Mutating a minibinder against DinB

The target was the damage-inducible protein DinB, or possibly one domain of it.

Target sequence: MFRSKNDFITQYRQEGETTLACIRELTDESLTQAITELDRTLGELTWHIVQSLGAFAERAGVSVEGANYSSSMPETKAEILEEAEKVVNNTLAAYEASLTDENLNDDVDFFGHNLAKGALLYSNITHLAHHRGQMTVLMRQADLKVPGIYGPSRDSE

Starting minibinder sequence: GVMTLEEFKKLVKPADVFDAMFIAMKVKFEIDNTDDPDDKKQLKENYAHVLKQIDIKFPEWKKQQ

All structures and binding outcomes described here were computed by a model, and none was measured.

In the first trial, F22I was predicted to help binding. F22, on the binder's second helix, had rested against target H48, Q51 and S52, whereas isoleucine kept only S52. Elsewhere, binder M21 reached target A55, and binder K62 gained a hydrogen bond to target S123. The smaller side chain may have let the helix settle more comfortably, despite touching less of the target itself. This variant became the current lead.

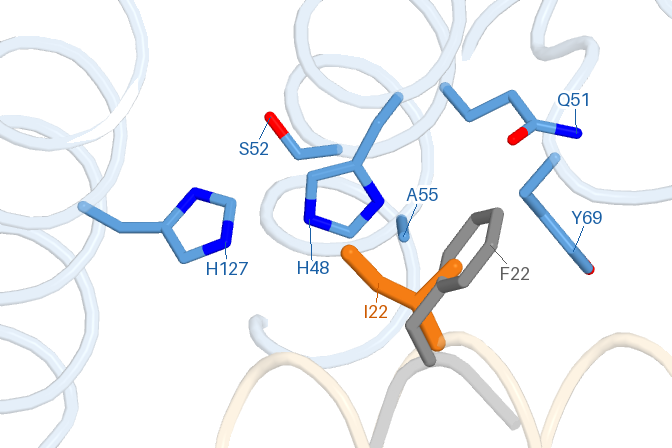
F22I beside target H48, Q51, S52 and Y69, with the old side chain in gray, the new one in orange and target residues in blue. Here and below, any dashes link polar atoms that lie close in one sampled model; the discussion ignores those that don't recur across predictions.

Engineered together into the current lead, F18Q, M21I, I54V and Q65H greatly loosened predicted binding. The model could not place this variant reliably. Binder F18 and M21 had shared target F56 and F110, binder I54 had met target F110 and F111, and the terminal Q65 had only grazed the surface. Putting a polar amide and shorter side chains into this aromatic patch plausibly spoiled the fit, though no single mutation could be blamed.

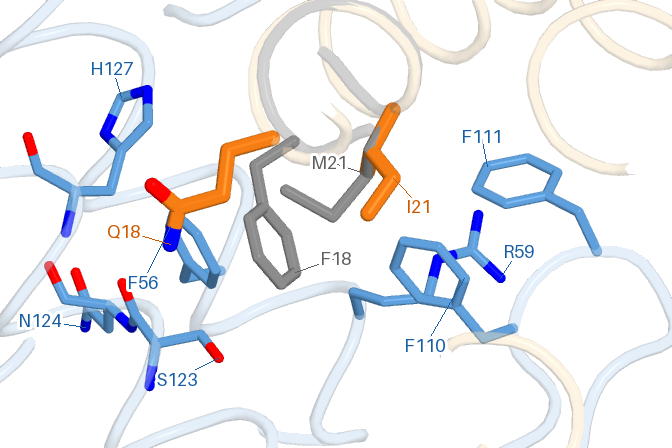
F18Q and M21I laid onto the earlier design's pose, near target F56, R59, F110 and F111.

The D19N variant was predicted to engage the target far less strongly than the current lead did. D19, on the second helix, had made a hydrogen bond to target H48, and with asparagine no dependable binding pose emerged. The two side chains are nearly the same size, but asparagine lacks the charge and replaces an accepting oxygen with a donating group. The site therefore seemed to need the carboxylate itself.

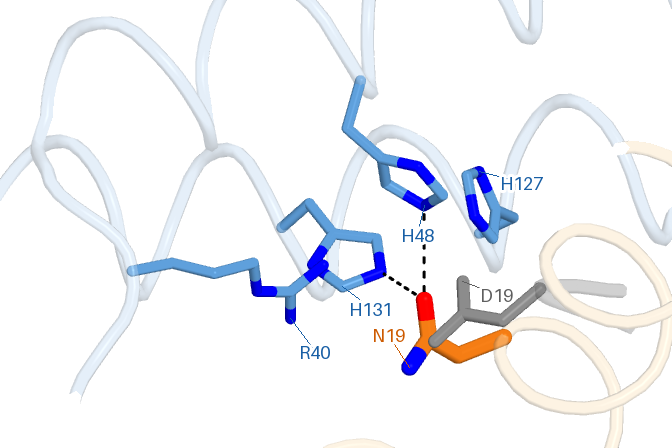
D19N with target R40, H48, H127 and H131.

With F58Q, computed binding came out weaker than for the current lead. F58, on the binder's third helix, had lain against target F110 and H113. Glutamine still reached H113 but lost F110, which suggested that a polar side chain was a poor substitute for a ring beside that phenylalanine.

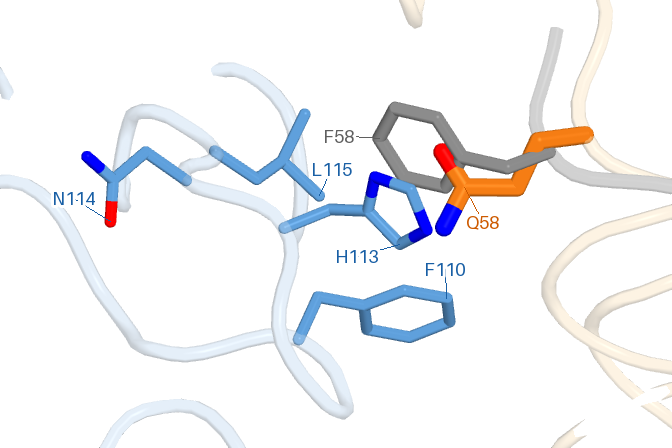
F58Q with target F110, H113, N114 and L115.

For this binder, F18L was predicted to hinder binding severely. Leucine touched target F56, F110, S123 and H127, just as phenylalanine had, so the contacts at this position did not explain the drop. Elsewhere, binder I22 gained target H48 and binder M25 gained target R59, while the M21 and K62 contacts that had arrived with F22I disappeared. Being hydrophobic was apparently not enough here, and the size and flat face of phenylalanine probably mattered.

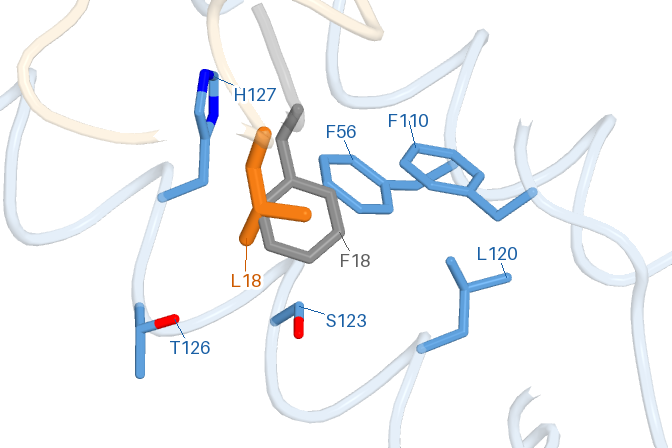
F18L among target F56, F110, L120, S123 and H127.

Introduced into the current lead, K26T loosened predicted binding. K26, further along the second helix, had leaned on target Y69, whereas threonine met target Q51 in a shifted pose. New contacts formed, including those of binder I22 with target H48 and F56, but binder V17 lost target F110 and binder F18 lost target F56 and S123. That disturbance of the aromatic patch may have outweighed the gains.

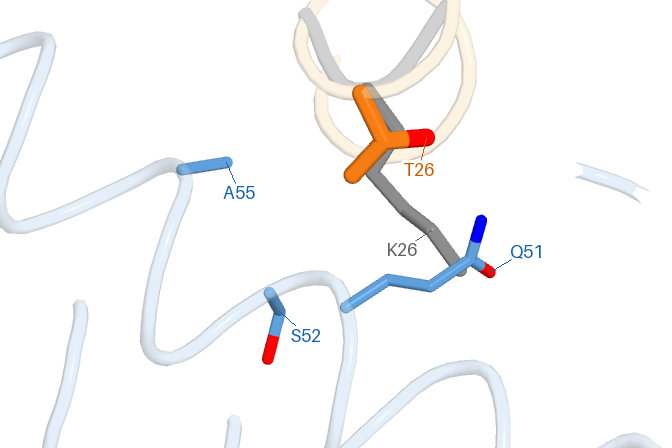
K26T near target Q51, S52 and A55, with the old binder laid onto the new pose.

The V17L variant engaged the target more strongly in the model than the current lead did. Both side chains, near the start of the second helix, touched target F110. Binder W61 also picked up target L115, while binder K62 lost its hydrogen bond to target S123. Leucine reaches further than valine and generally suits a helix better, and either property could have helped. V17L was carried forward.

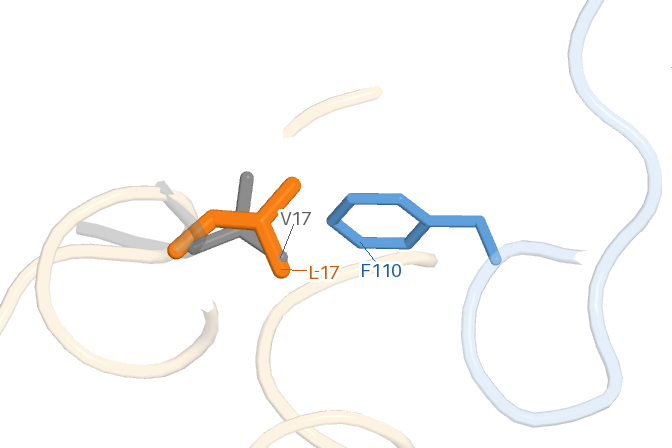
V17L beside target F110.

With F29V, predicted binding came out weaker than for the current lead. F29, at the far end of the second helix's binding face, had rested on target S70. Valine instead met target E58 and Y69 as the pose shifted. Binder K26 gained a hydrogen bond to target Q51, but binder W61 lost target L115. The cost may have come from this repositioning more than from the missing ring.

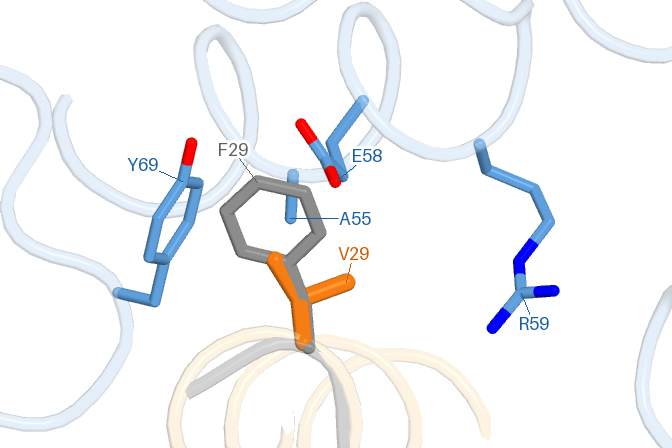
F29V near target A55, E58, R59 and Y69, with the old binder laid onto the new pose.

For this binder, K26F was computed to hinder binding greatly. Lysine had only brushed target Y69 and S70 in the current lead. Phenylalanine settled against target H48, Q51, S52 and A55, with the binder in a different pose. As with threonine, replacing the lysine moved the binder, hinting that this long, flexible, charged side chain suited the original arrangement despite its light contact.

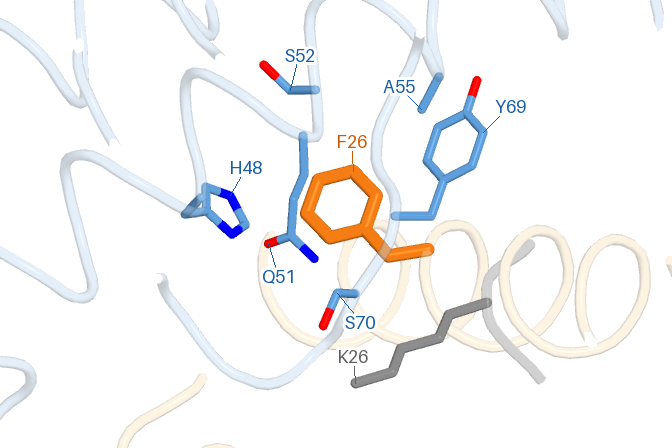
K26F with target H48, Q51, S52, A55, Y69 and S70.

Built together into the current lead, I22L, K26L, F29W and I54V sharply loosened predicted binding. No trustworthy pose remained. Binder I22 had touched target S52, binder K26 and F29 had sat by the target loop carrying Y69 and S70, and binder I54 had met target F110 and F111. Losing the lysine was a reasonable suspect given the earlier trials, but the reshaped hydrophobic side chains could also have contributed.

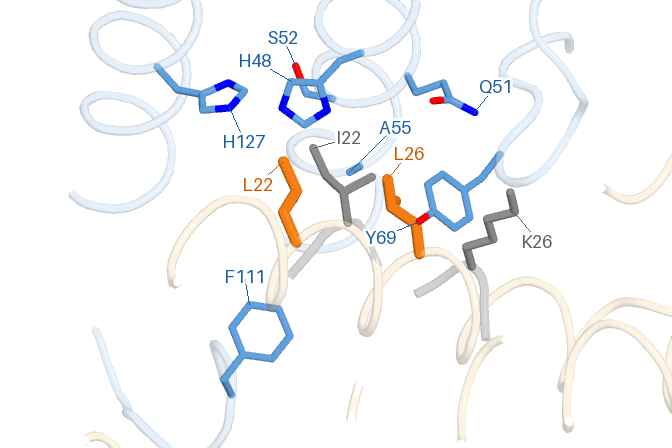
I22L and K26L near target H48, Q51, S52, A55 and Y69.

The D55S variant was predicted to engage the target about as strongly as the current lead did. D55, on the third helix, had formed a hydrogen bond with target H113, which the shorter serine hardly reached. That bond seemed to contribute little, perhaps because water competes well for such partners. The current lead kept its aspartate.

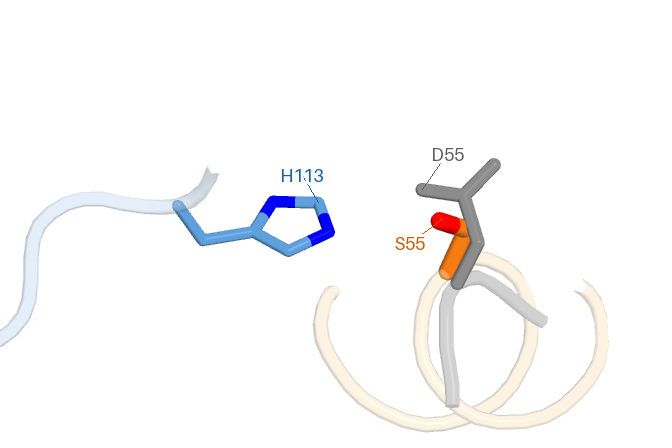
D55S beside target H113.

With L17E, D19S, I22V and Y47F, modelled binding came out far weaker than for the current lead. The variant had no reliable placement. In the current lead, binder D19 made a salt bridge with target R40 and hydrogen bonds to target H48 and H127, a network that serine would struggle to keep. L17E put a charge where leucine had met target F110, I22V trimmed the side chain facing target S52, and binder Y47 had only skimmed target F111. The first two changes looked costly, but their effects were not separated.

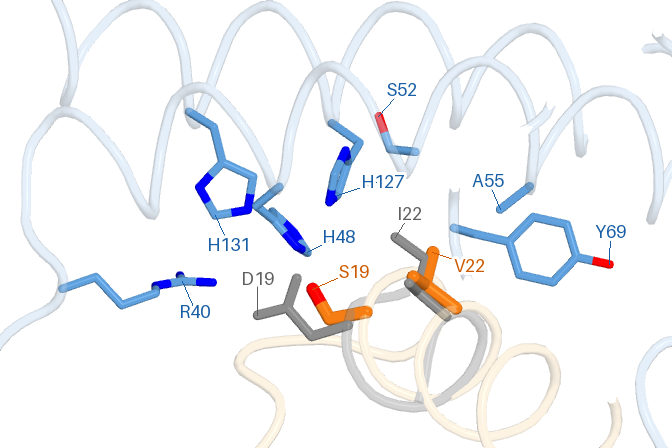
D19S and I22V laid onto the earlier design's pose, near target R40, H48, S52 and H127.

For this binder, the combination of D16E, A20L, F29V and K62L was predicted to help binding. Binder D16, in a loop, had grazed target H131, while glutamate made no lasting contact. Positions 20 and 62, on the second and third helices, had no steady hold on the target before or after. Valine at 29 kept target S70 and added Y69. Since F29V alone had lowered predicted binding, its effect appeared to depend on the accompanying mutations, and the contacts did not reveal the source of the gain. All four were carried into the current lead.

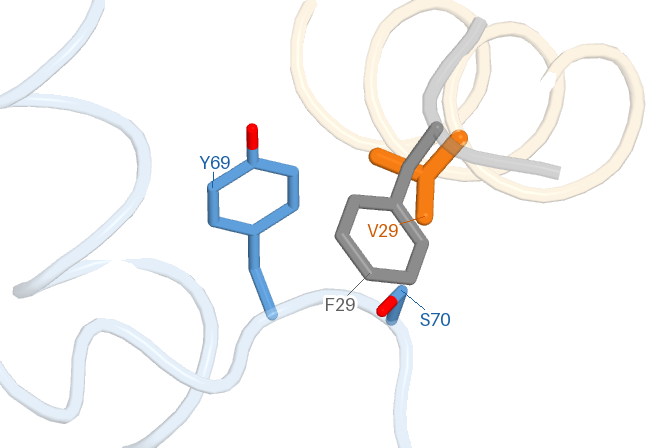
F29V beside target Y69 and S70.

Engineered into the current lead, H49Y preserved predicted binding. Neither histidine nor tyrosine at this third-helix position made sustained contact with the target, which probably explained why exchanging the rings mattered little. The mutation was not kept.

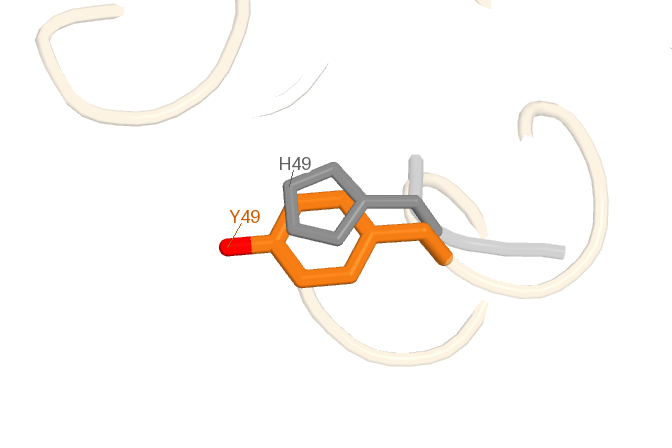
H49Y, with no target residue close enough to be drawn.

The K10E variant engaged the target in the model about as strongly as the current lead did. This position on the first helix stayed clear of the interface with either side chain, so even a reversal of charge was apparently tolerated. The lysine was retained.

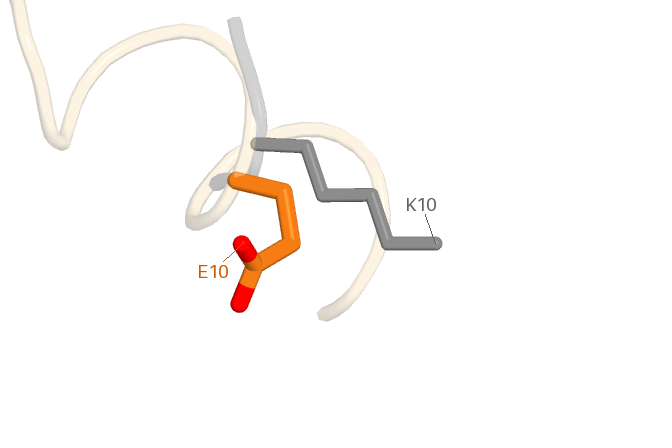
K10E, with no target residue near enough to show.

With F18H, D19E, I22L and A24S, predicted binding came out much weaker than for the current lead. Histidine at 18 kept target F56 and F110 and formed a hydrogen bond to target S123, but lost target L120. Glutamate at 19 made a salt bridge with target R40 while giving up aspartate's hydrogen bonds to target H48, H127 and H131. Leucine at 22 moved from target S52 to Y69, and serine at 24 still touched target F111, as alanine had. Keeping the charge at 19 thus did not keep the histidine bonds, suggesting that length mattered too, although the other mutations clouded that reading.

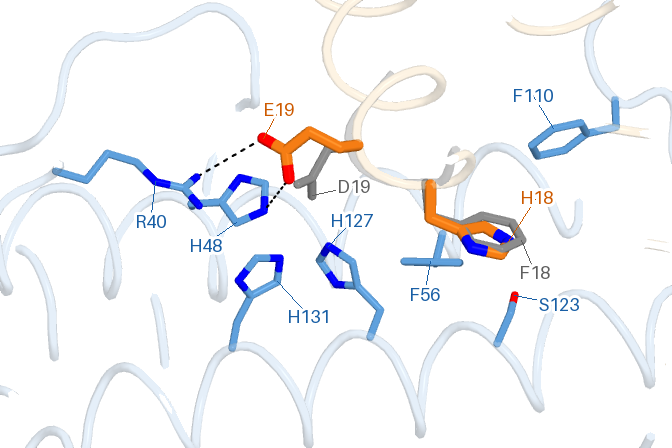
F18H and D19E with target R40, H48, F56, F110, S123, H127 and H131.

For this binder, L17I, F18V, A24V and F58E together were predicted to hinder binding heavily. Positions 17 and 24 kept their respective partners, target F110 and F111. Valine at 18 touched target F56 and H127 but lost F110, L120 and S123. The binder's new glutamate at 58 formed a hydrogen bond to target H113 but lost F110 and L115, and binder D19 lost its bond to target H127. Removing both phenylalanines probably left the hydrophobic patch poorly covered, in line with the single mutations at those positions.

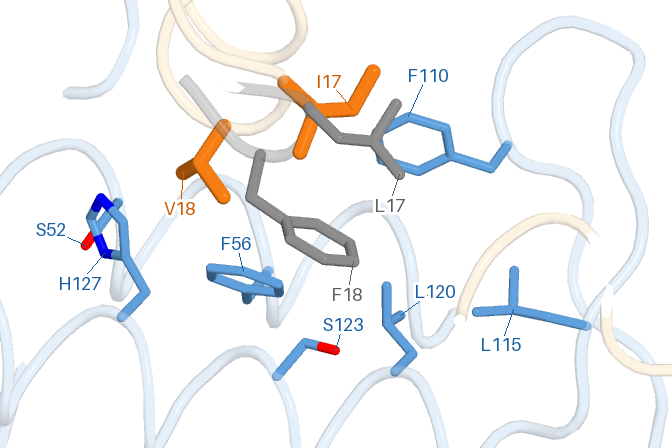
F18V and L17I near target F56, F110, L120, S123 and H127.

Placed in the current lead, P59V loosened computed binding. Neither residue at this third-helix position touched the target steadily, and binder K26 even gained a hydrogen bond to target Q51, so the contacts did not account for the loss. Proline restricts the backbone and may have helped to position its neighbours, binder F58 and W61.

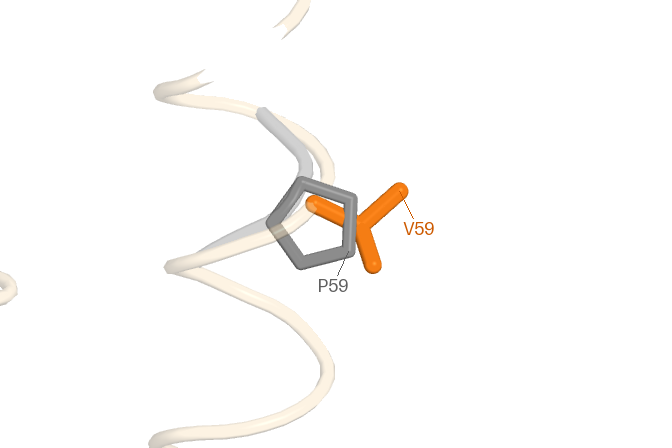
P59V, with no target residue within drawing range.

The V29N variant was predicted to engage the target about as strongly as the current lead did. Valine had touched target Y69 and S70, while asparagine gave up Y69 and formed a hydrogen bond to S70. The polar contact may have roughly repaid the lost packing, and valine stayed in place.

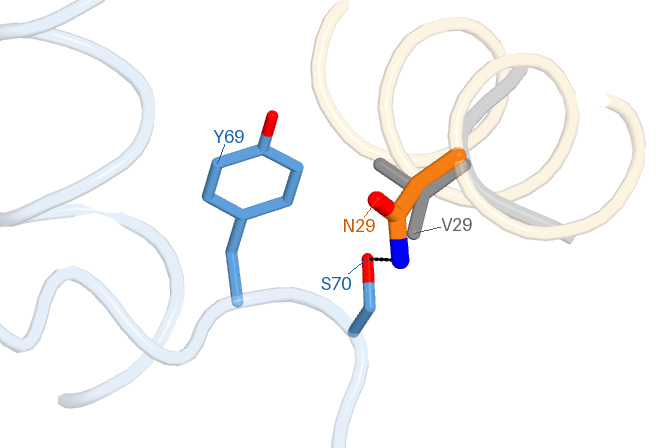
V29N beside target Y69 and S70.

The best design overall carried D16E, V17L, A20L, F22I, F29V and K62L. Its predicted binding was far better than that of the starting design, and its interface was modelled with confidence.

Final sequence: GVMTLEEFKKLVKPAELFDLMIIAMKVKVEIDNTDDPDDKKQLKENYAHVLKQIDIKFPEWLKQQ

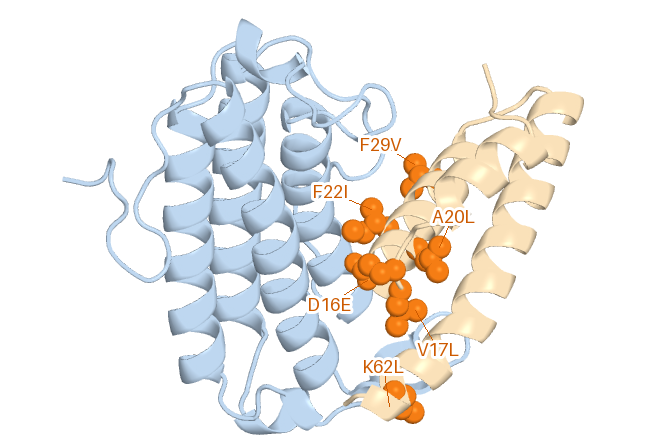
The whole final complex, with the target in pale blue, the binder in pale orange and the side chains that differ from the start as orange spheres.

Taken together, the predictions favored a binder that covered target F56, F110, F111, L115 and L120 with well-fitted hydrophobic side chains. They preferred phenylalanine at binder positions 18 and 58, and leucine over valine at 17. Binder M21, A24, L51, I54 and W61 completed this surface, though none was tested alone. Beside it, they favored aspartate at binder position 19, facing target H48, H127 and H131, where even the similar asparagine was very costly.

Further along the second helix, the predictions favored isoleucine over phenylalanine at 22, against target S52, and lysine at 26, beside target Y69, where the untested binder M25 also rested. Position 29 accepted valine or asparagine once the accompanying mutations at 16, 20 and 62 were present. Binder positions 10, 49 and 55 tolerated the substitutions tried, whereas proline at 59 was worth keeping despite having no steady target contact. The changes to avoid, according to the predictions, were smaller or polar replacements for the phenylalanines at 18 and 58, loss of the aspartate at 19, and mutations at 26 or 29 that gained local contacts while moving the binder out of its pose.